# Editing a Minibinder for a Zinc Ribbon Protein

The target is the C4-type zinc ribbon domain-containing protein from Opitutus sp. ER46.

Target sequence: MNQMMLTLLEAQKVLLTNSDPKANTPVIEALRAKVPAPVLAHFLRLVAQHRKGVAEVRNGVCSQCHIRLPASMAAVMVKSDDIHVCEQCGSFLVLADLPSAQPTPAPTAPKTPRARKYSRQLAA

Starting binder sequence: QRLALFRAARNDDALVLELLRFFAKQAPRSMAQIFRHEERRFDRRRRRGEASEEDAEEIVEMARGYSPELLDEFLAEHFQ

In silico complex, binder last:
Amino acid sequence: MNQMMLTLLEAQKVLLTNSDPKANTPVIEALRAKVPAPVLAHFLRLVAQHRKGVAEVRNGVCSQCHIRLPASMAAVMVKSDDIHVCEQCGSFLVLADLPSAQPTPAPTAPKTPRARKYSRQLAA
Amino acid sequence: QRLALFRAARNDDALVLELLRFFAKQAPRSMAQIFRHEERRFDRRRRRGEASEEDAEEIVEMARGYSPELLDEFLAEHFQ
Repeated sequence: MNQMMLTLLEAQKVLLTNSDPKANTPVIEALRAKVPAPVLAHFLRLVAQHRKGVAEVRNGVCSQCHIRLPASMAAVMVKSDDIHVCEQCGSFLVLADLPSAQPTPAPTAPKTPRARKYSRQLAA
Repeated sequence: QRLALFRAARNDDALVLELLRFFAKQAPRSMAQIFRHEERRFDRRRRRGEASEEDAEEIVEMARGYSPELLDEFLAEHFQ
């Protein structure tokens, strides 16, 4: 998981549950030291609207707006540890730590069930 | 300077949109996504009469925080 997104996830737990500006100021100032300015500005705009600034993606779906990502974006997210933004809601995206949504079972030896030891000699 | 841009952006929605387009074009893809999202949001709000002076100021500050150099290039093209 991107360390910047992890930092933002921790902060948003506080910022979304606490509306006290005095309590939130130190959290925001700590973020300024760790997060690039455009990322932080965008994140804080979302949180001010009582929305997640960082949303998990499950099965290709943004957990903030519940809309499916374009397949190309989902594929790029698997390969890249770069910043990704939901085109619908604007939340930063992180992949949930879930099993792959691919229909293929875990890759095993091709077409060889474990119970076929005696049948292997018949392999044509 | 920055103050001139803040004042101009508060009164010129087209300038704000051009700023966001400029930054989306120059930024790496991930950062460009942020600027393109902000462009769509601001344009929608502008068309609905909901864009505020604070919206414009926040956008300019976001751009400045990303790259003062790109902001200076943008200013040179628009305040000659």

All structures and binding outcomes here are predictions from modeled interfaces, not measurements.

1. Y66I, in helix 4 of the binder, is predicted to disfavor binding to the target. The edit trades an aromatic ring for a branched aliphatic side chain. Neither this variant nor the starting design can be placed reliably on the target, so contacts cannot explain the difference. The starting design remains the parent, the best design so far, on which the next edit is made.

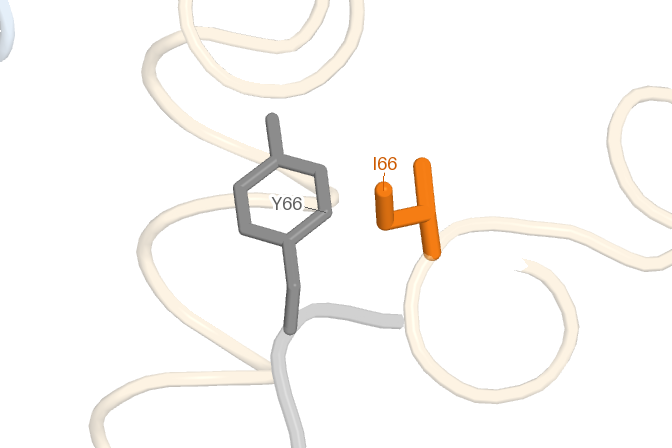
Y66I, with the parent overlaid on the variant's pose and no target residue near enough to draw; close-ups show the old side chain in gray, the new in orange and target residues in blue. Here and below, any dashes link polar atoms that lie close in one sampled model; the description keeps to bonds found in a majority of the models.

2. Relative to the parent, E38N makes the design a poorer predicted binder. Helix 3 gives up a negative charge for a shorter, neutral amide. The placement is still too uncertain to identify a lost interaction, and E38 stays.

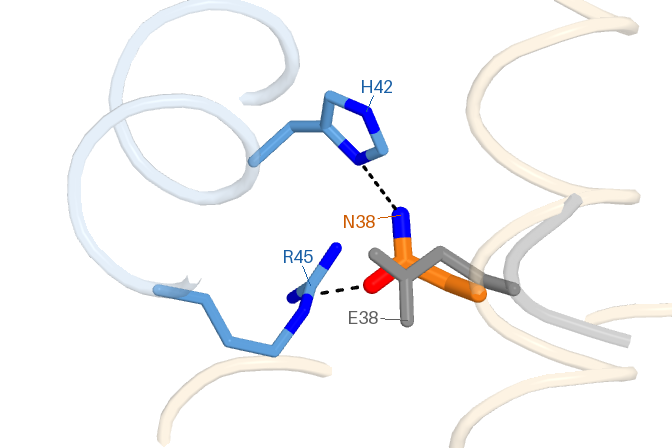
E38N, with target H42 and R45.

3. The sequence containing G65F is expected to bind more loosely. A large ring replaces glycine in helix 4, but without a dependable model of the complex the cause is unknown. The edit is dropped.

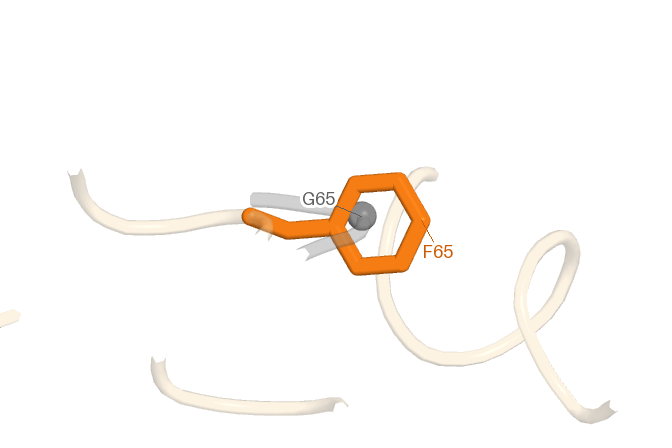
G65F, with the parent overlaid on the variant's pose and no target residue in range.

4. With S30K, predicted binding deteriorates. A small hydroxyl-bearing residue in helix 3 becomes long and positively charged. The binding mode again goes unresolved, and the parent is unchanged.

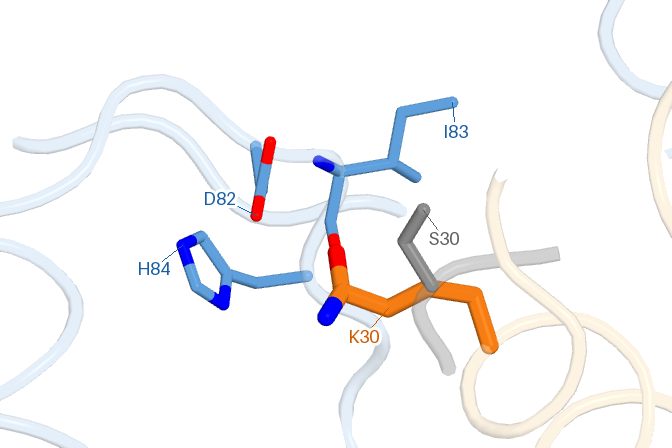
S30K, with target D82, I83 and H84.

5. If M31Y is made in this binder, predicted binding goes up sharply. A well-defined complex now appears, with the helix 3 tyrosine resting against target P36, P38, V39 and I83. Prolines and branched aliphatic residues offer a good nonpolar surface for a flat ring, and the rigid tyrosine may anchor the helix where flexible methionine does not. This variant becomes the parent.

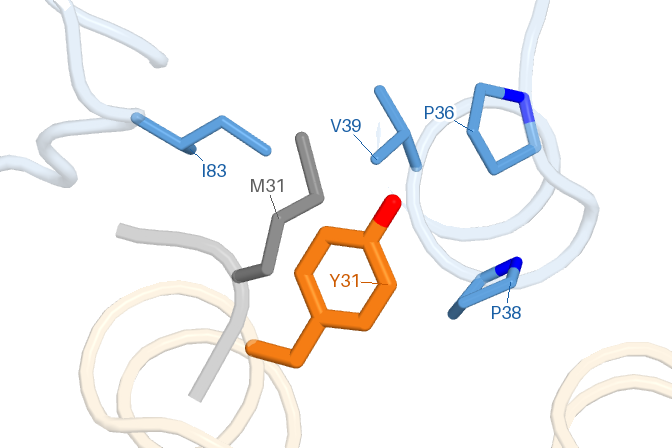
M31Y, with target P36, P38, V39 and I83.

6. E38L is predicted to disfavor binding strongly. In the parent, binder E38 forms a hydrogen bond with target H42 and a salt bridge with target R45, both on a helix. Leucine can do neither and keeps no lasting contact, and the binder adopts a different pose. This polar patch appears to need the carboxylate, a reading that also fits the earlier setback with asparagine. E38 is retained.

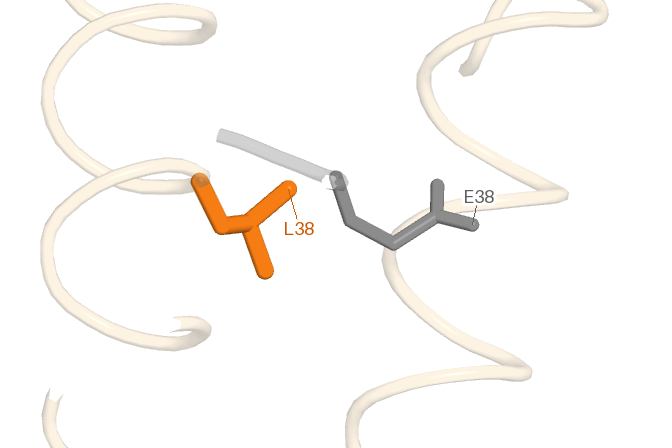
E38L, with the parent overlaid on the variant's pose and no target residue close by.

7. Relative to the parent, R10V gives a roughly equivalent predicted binder. Neither arginine nor valine at this helix 1 position engages the target consistently, which probably explains why the change in size and charge matters so little. The edit is not carried forward.

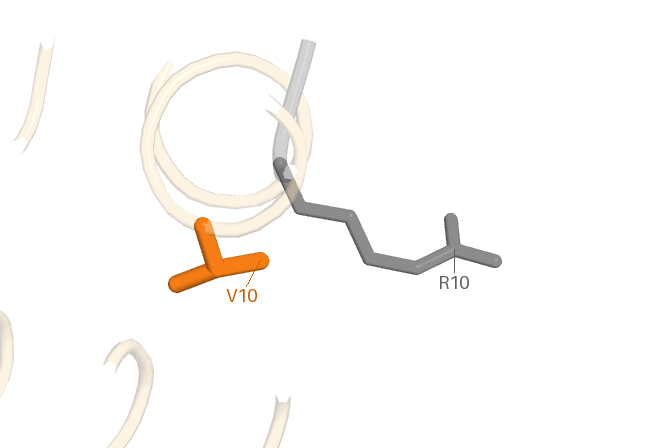
R10V, with no target residue near enough to draw.

8. The sequence containing F35I is expected to bind far more loosely. Binder F35, in helix 3, only grazes target P38, yet with isoleucine the complex loses its defined arrangement. So light a contact does not account for so large an effect. The ring might support the binder's own fold or position its neighbors. F35 stays.

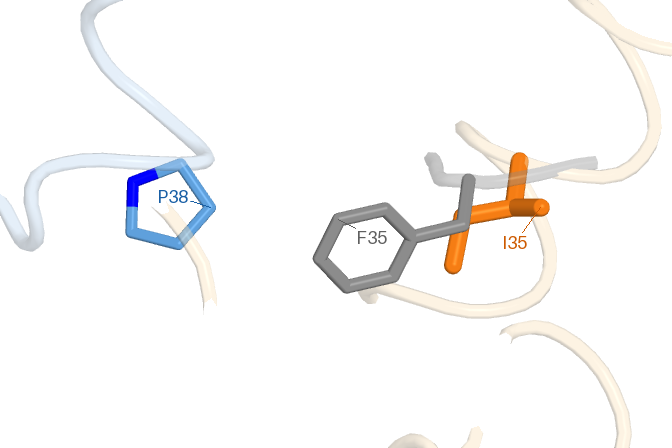
F35I, with target P38.

9. With S30A, predicted binding deteriorates. Binder S30 touches target I83 and forms a hydrogen bond with D82 in the same loop. Alanine keeps the I83 contact but has no hydroxyl for the bond. Since lysine also fares worse here, the position seems to suit a small polar side chain, and serine is kept.

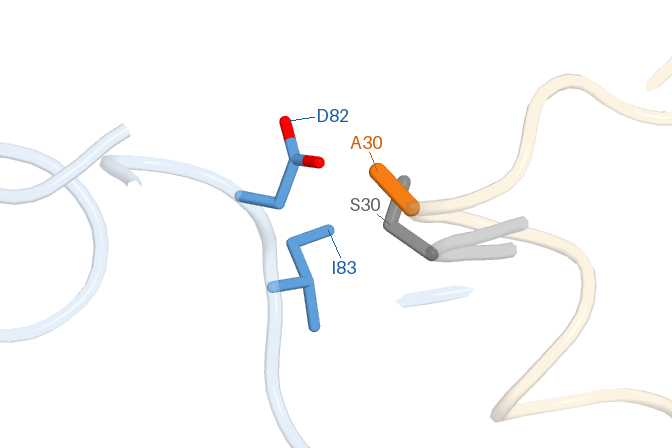
S30A, with target D82 and I83.

10. If Y31F is made, predicted binding goes down sharply. Removing only the hydroxyl costs the ring its hold on target P36, P38, V39 and I83. The binder shifts, its S30 and I34 lose contacts, and new ones from its E18 and L19 to target P38 evidently fail to compensate. An aromatic ring alone is therefore not enough in these models. No hydrogen bond is identified for Y31, so the contacts leave the hydroxyl's role unexplained. Tyrosine stays.

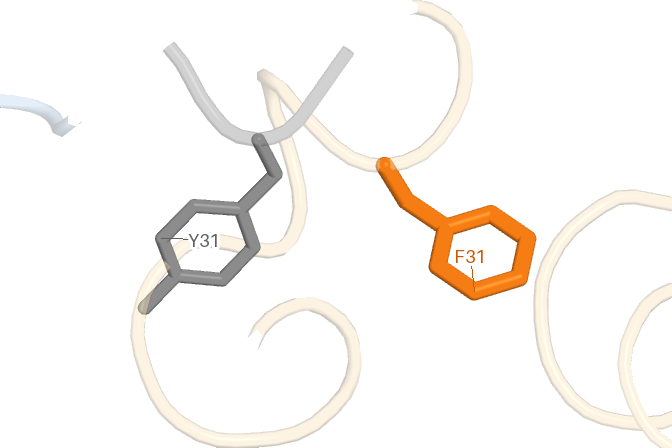
Y31F, with the parent overlaid on the variant's pose and no target residue in range.

11. R41W, in helix 3, is predicted to favor binding. Binder R41 lies against target R45, bringing like charges together. Tryptophan preserves the contact without the repulsion, and its electron-rich ring is a plausible partner for a positive side chain. Nearby, binder H37 leaves target C89, meets E87 and gains a hydrogen bond to the C86 backbone, while binder Q33 loses its bond to the V85 backbone. Charge relief is thus a likely cause, though perhaps not the only one. The parent now carries M31Y/R41W.

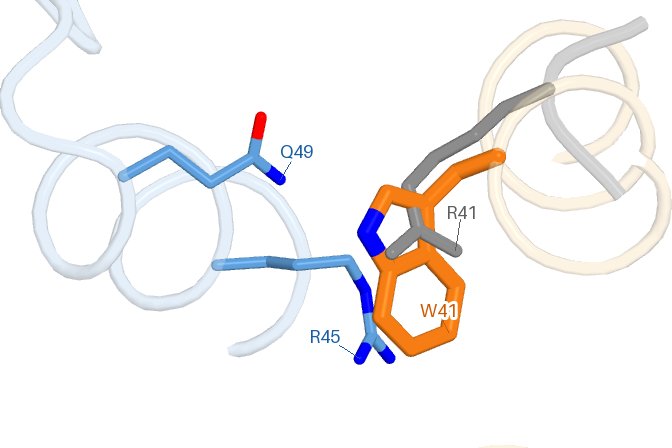
R41W, with target R45 and Q49.

12. Relative to this new parent, E38L makes the design a much poorer predicted binder. Glutamate again holds target H42 by a hydrogen bond and R45 by a salt bridge, whereas the leucine variant has no reliable placement at all. Tryptophan beside target R45 apparently cannot stand in for these polar interactions, and the edit is rejected.

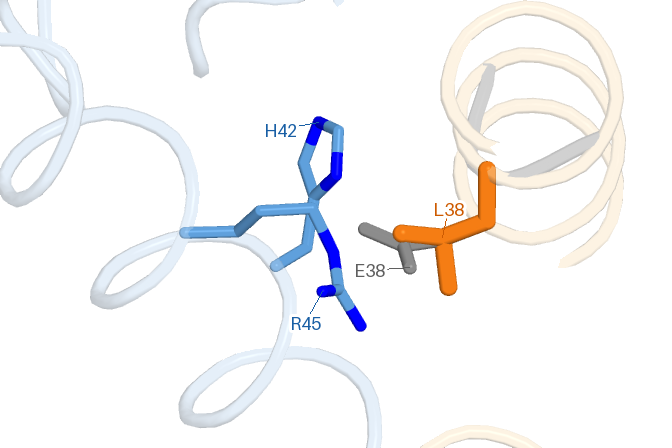
E38L, with the variant overlaid on the parent's pose beside target H42 and R45.

13. The sequence containing Y66F is expected to bind about as tightly as the parent. Either ring reaches from helix 4 to target P38, so this hydroxyl, unlike that of binder Y31, seems dispensable. The poorer result with isoleucine hints that the ring matters, although that comparison lacks a trustworthy structure. The parent keeps Y66.

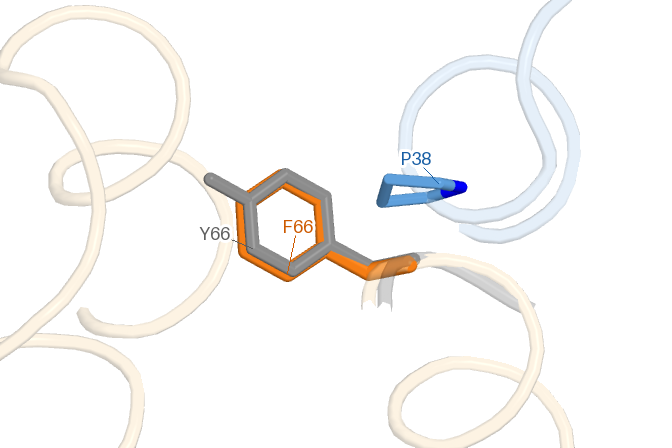
Y66F, with target P38.

14. With Y31F, now in the presence of W41, predicted binding deteriorates severely. Phenylalanine again leaves the nonpolar patch that tyrosine occupies. As the binder moves, its L19 and F22 reach the target, but its S30 loses target I83 and its I34 loses P38 and V39. The preference for tyrosine holds in both backgrounds, and Y31 remains.

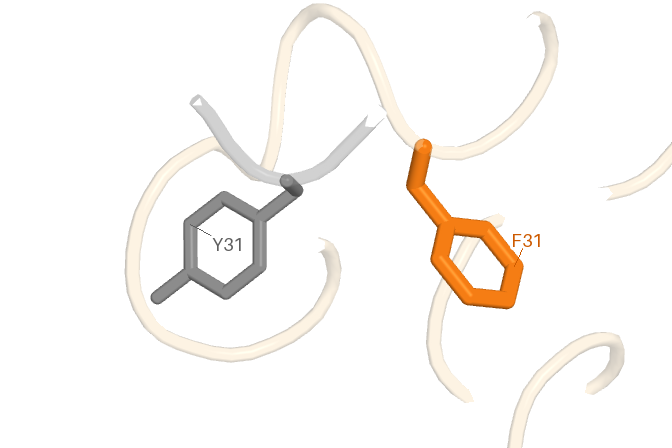
Y31F in the W41 background, with the parent overlaid on the variant's pose and no target residue close by.

15. If H37Q is made, predicted binding goes up. In helix 3, histidine touches target V85, E87 and G90 and forms a hydrogen bond to the C86 backbone. Glutamine keeps V85 and G90, adds target H42 and bonds to the E87 backbone instead. Binder R40 also gains a bond to that backbone, and binder Q33 recovers its bond to the V85 backbone. The flexible amide may let helix 3 align better with the exposed main chain of this loop. The parent becomes M31Y/H37Q/R41W.

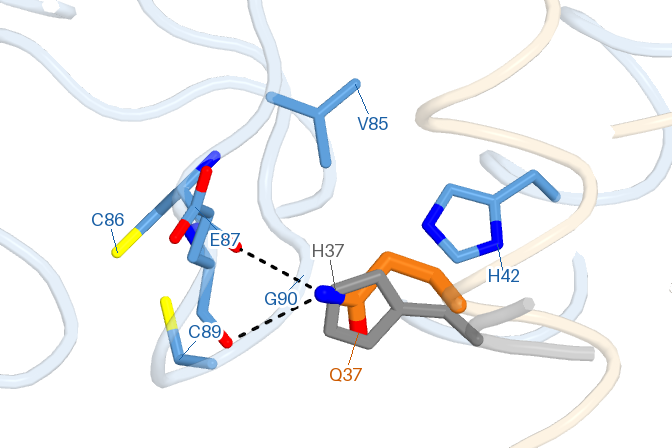
H37Q, with target H42, V85, C86, E87, C89 and G90.

16. Y31V is predicted to disfavor binding strongly. Tyrosine covers target P36, P38 and I83 in this parent, but the short valine makes no persistent contact. The binder shifts, and its F35 also loses target P38. Together with methionine and phenylalanine, valine suggests that hydrophobicity is insufficient here and that the whole tyrosine side chain matters. The edit is discarded.

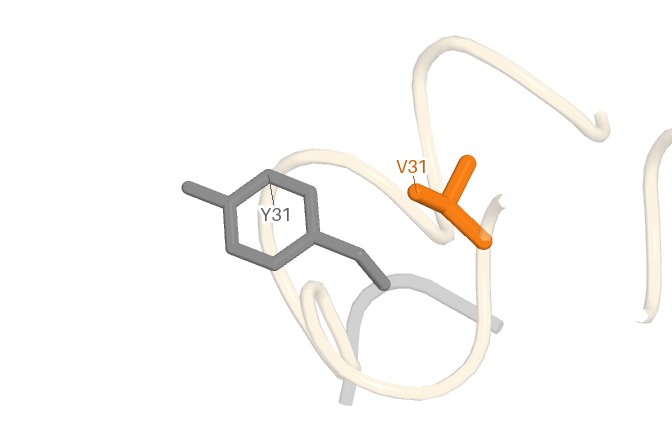
Y31V, with the parent overlaid on the variant's pose and no target residue in range.

17. Relative to the parent, I34W makes the design a much poorer predicted binder. Binder I34, in helix 3, fits among target P38, V39, H42 and F92. Tryptophan touches all of these and reaches I83 and V85 too, but the pose moves. Binder Q33 loses target V85 and binder F35 loses P38, despite gains that include a salt bridge from binder R40 to target E87. The larger ring probably overfills the site and displaces the helix, showing that added contacts need not mean a better fit. I34 stays.

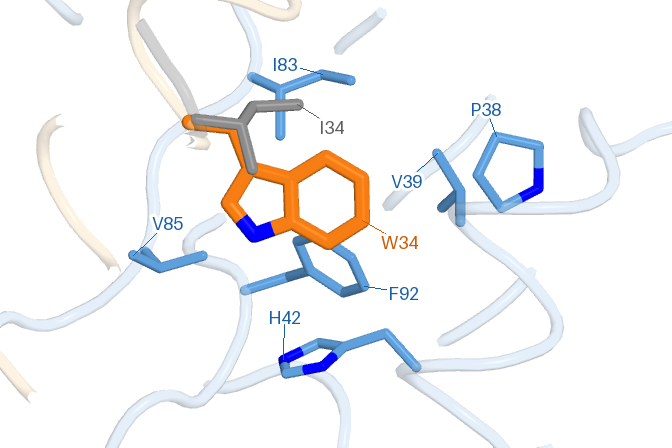
I34W, with the parent overlaid on the variant's pose near target P38, V39, H42, I83, V85 and F92.

18. The sequence containing E58Q is expected to bind with essentially unchanged tightness. A salt bridge from helix 4 to target R45 becomes a hydrogen bond to the same residue. A neutral polar partner seems adequate here, perhaps because binder E38 already supplies a countercharge. The edit is not carried forward.

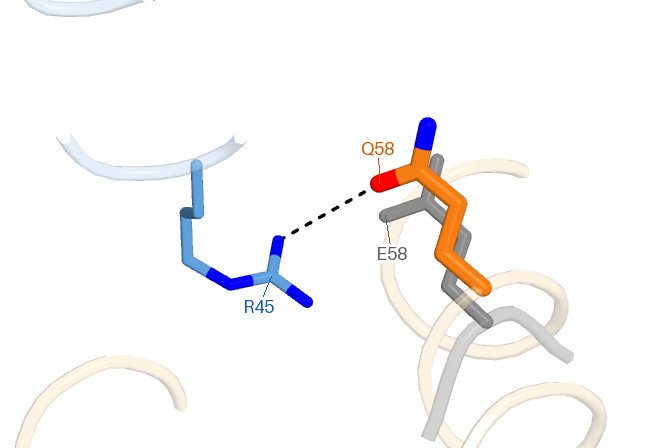
E58Q, with target R45.

The best design overall is M31Y/H37Q/R41W. It has a confidently modeled interface and is predicted to bind far better than the starting design.

Final binder sequence: QRLALFRAARNDDALVLELLRFFAKQAPRSYAQIFRQEERWFDRRRRRGEASEEDAEEIVEMARGYSPELLDEFLAEHFQ

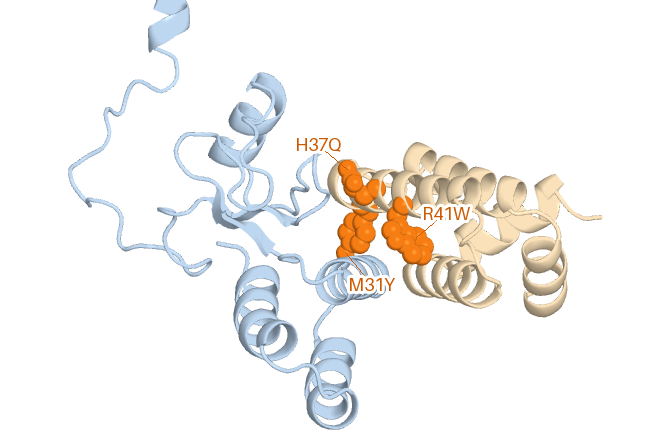
The final complex, with the target in pale blue, the binder in pale orange and side chains that differ from the start as orange spheres.

The predictions favor a binder whose helix 3 carries most of the interface. For the nonpolar surface around target P36, P38 and I83, they favor tyrosine at binder position 31, with the compact I34 against target P38, V39, H42 and F92. Binder F35 is best left aromatic despite its light contact. Helix 4 adds M62 against target P38 and A41, and either tyrosine or phenylalanine at position 66.

Around target H42 and R45, the models favor glutamate at binder position 38 and tryptophan over arginine at 41, while 58 accepts glutamate or glutamine. Along the target loop from D82 to G90, they favor a small polar serine at binder position 30 and backbone hydrogen bonds from binder Q33, Q37 and R40. They argue against replacing Y31, even with phenylalanine, crowding position 34, removing the carboxylate at 38, or placing a positive charge at 41 against target R45.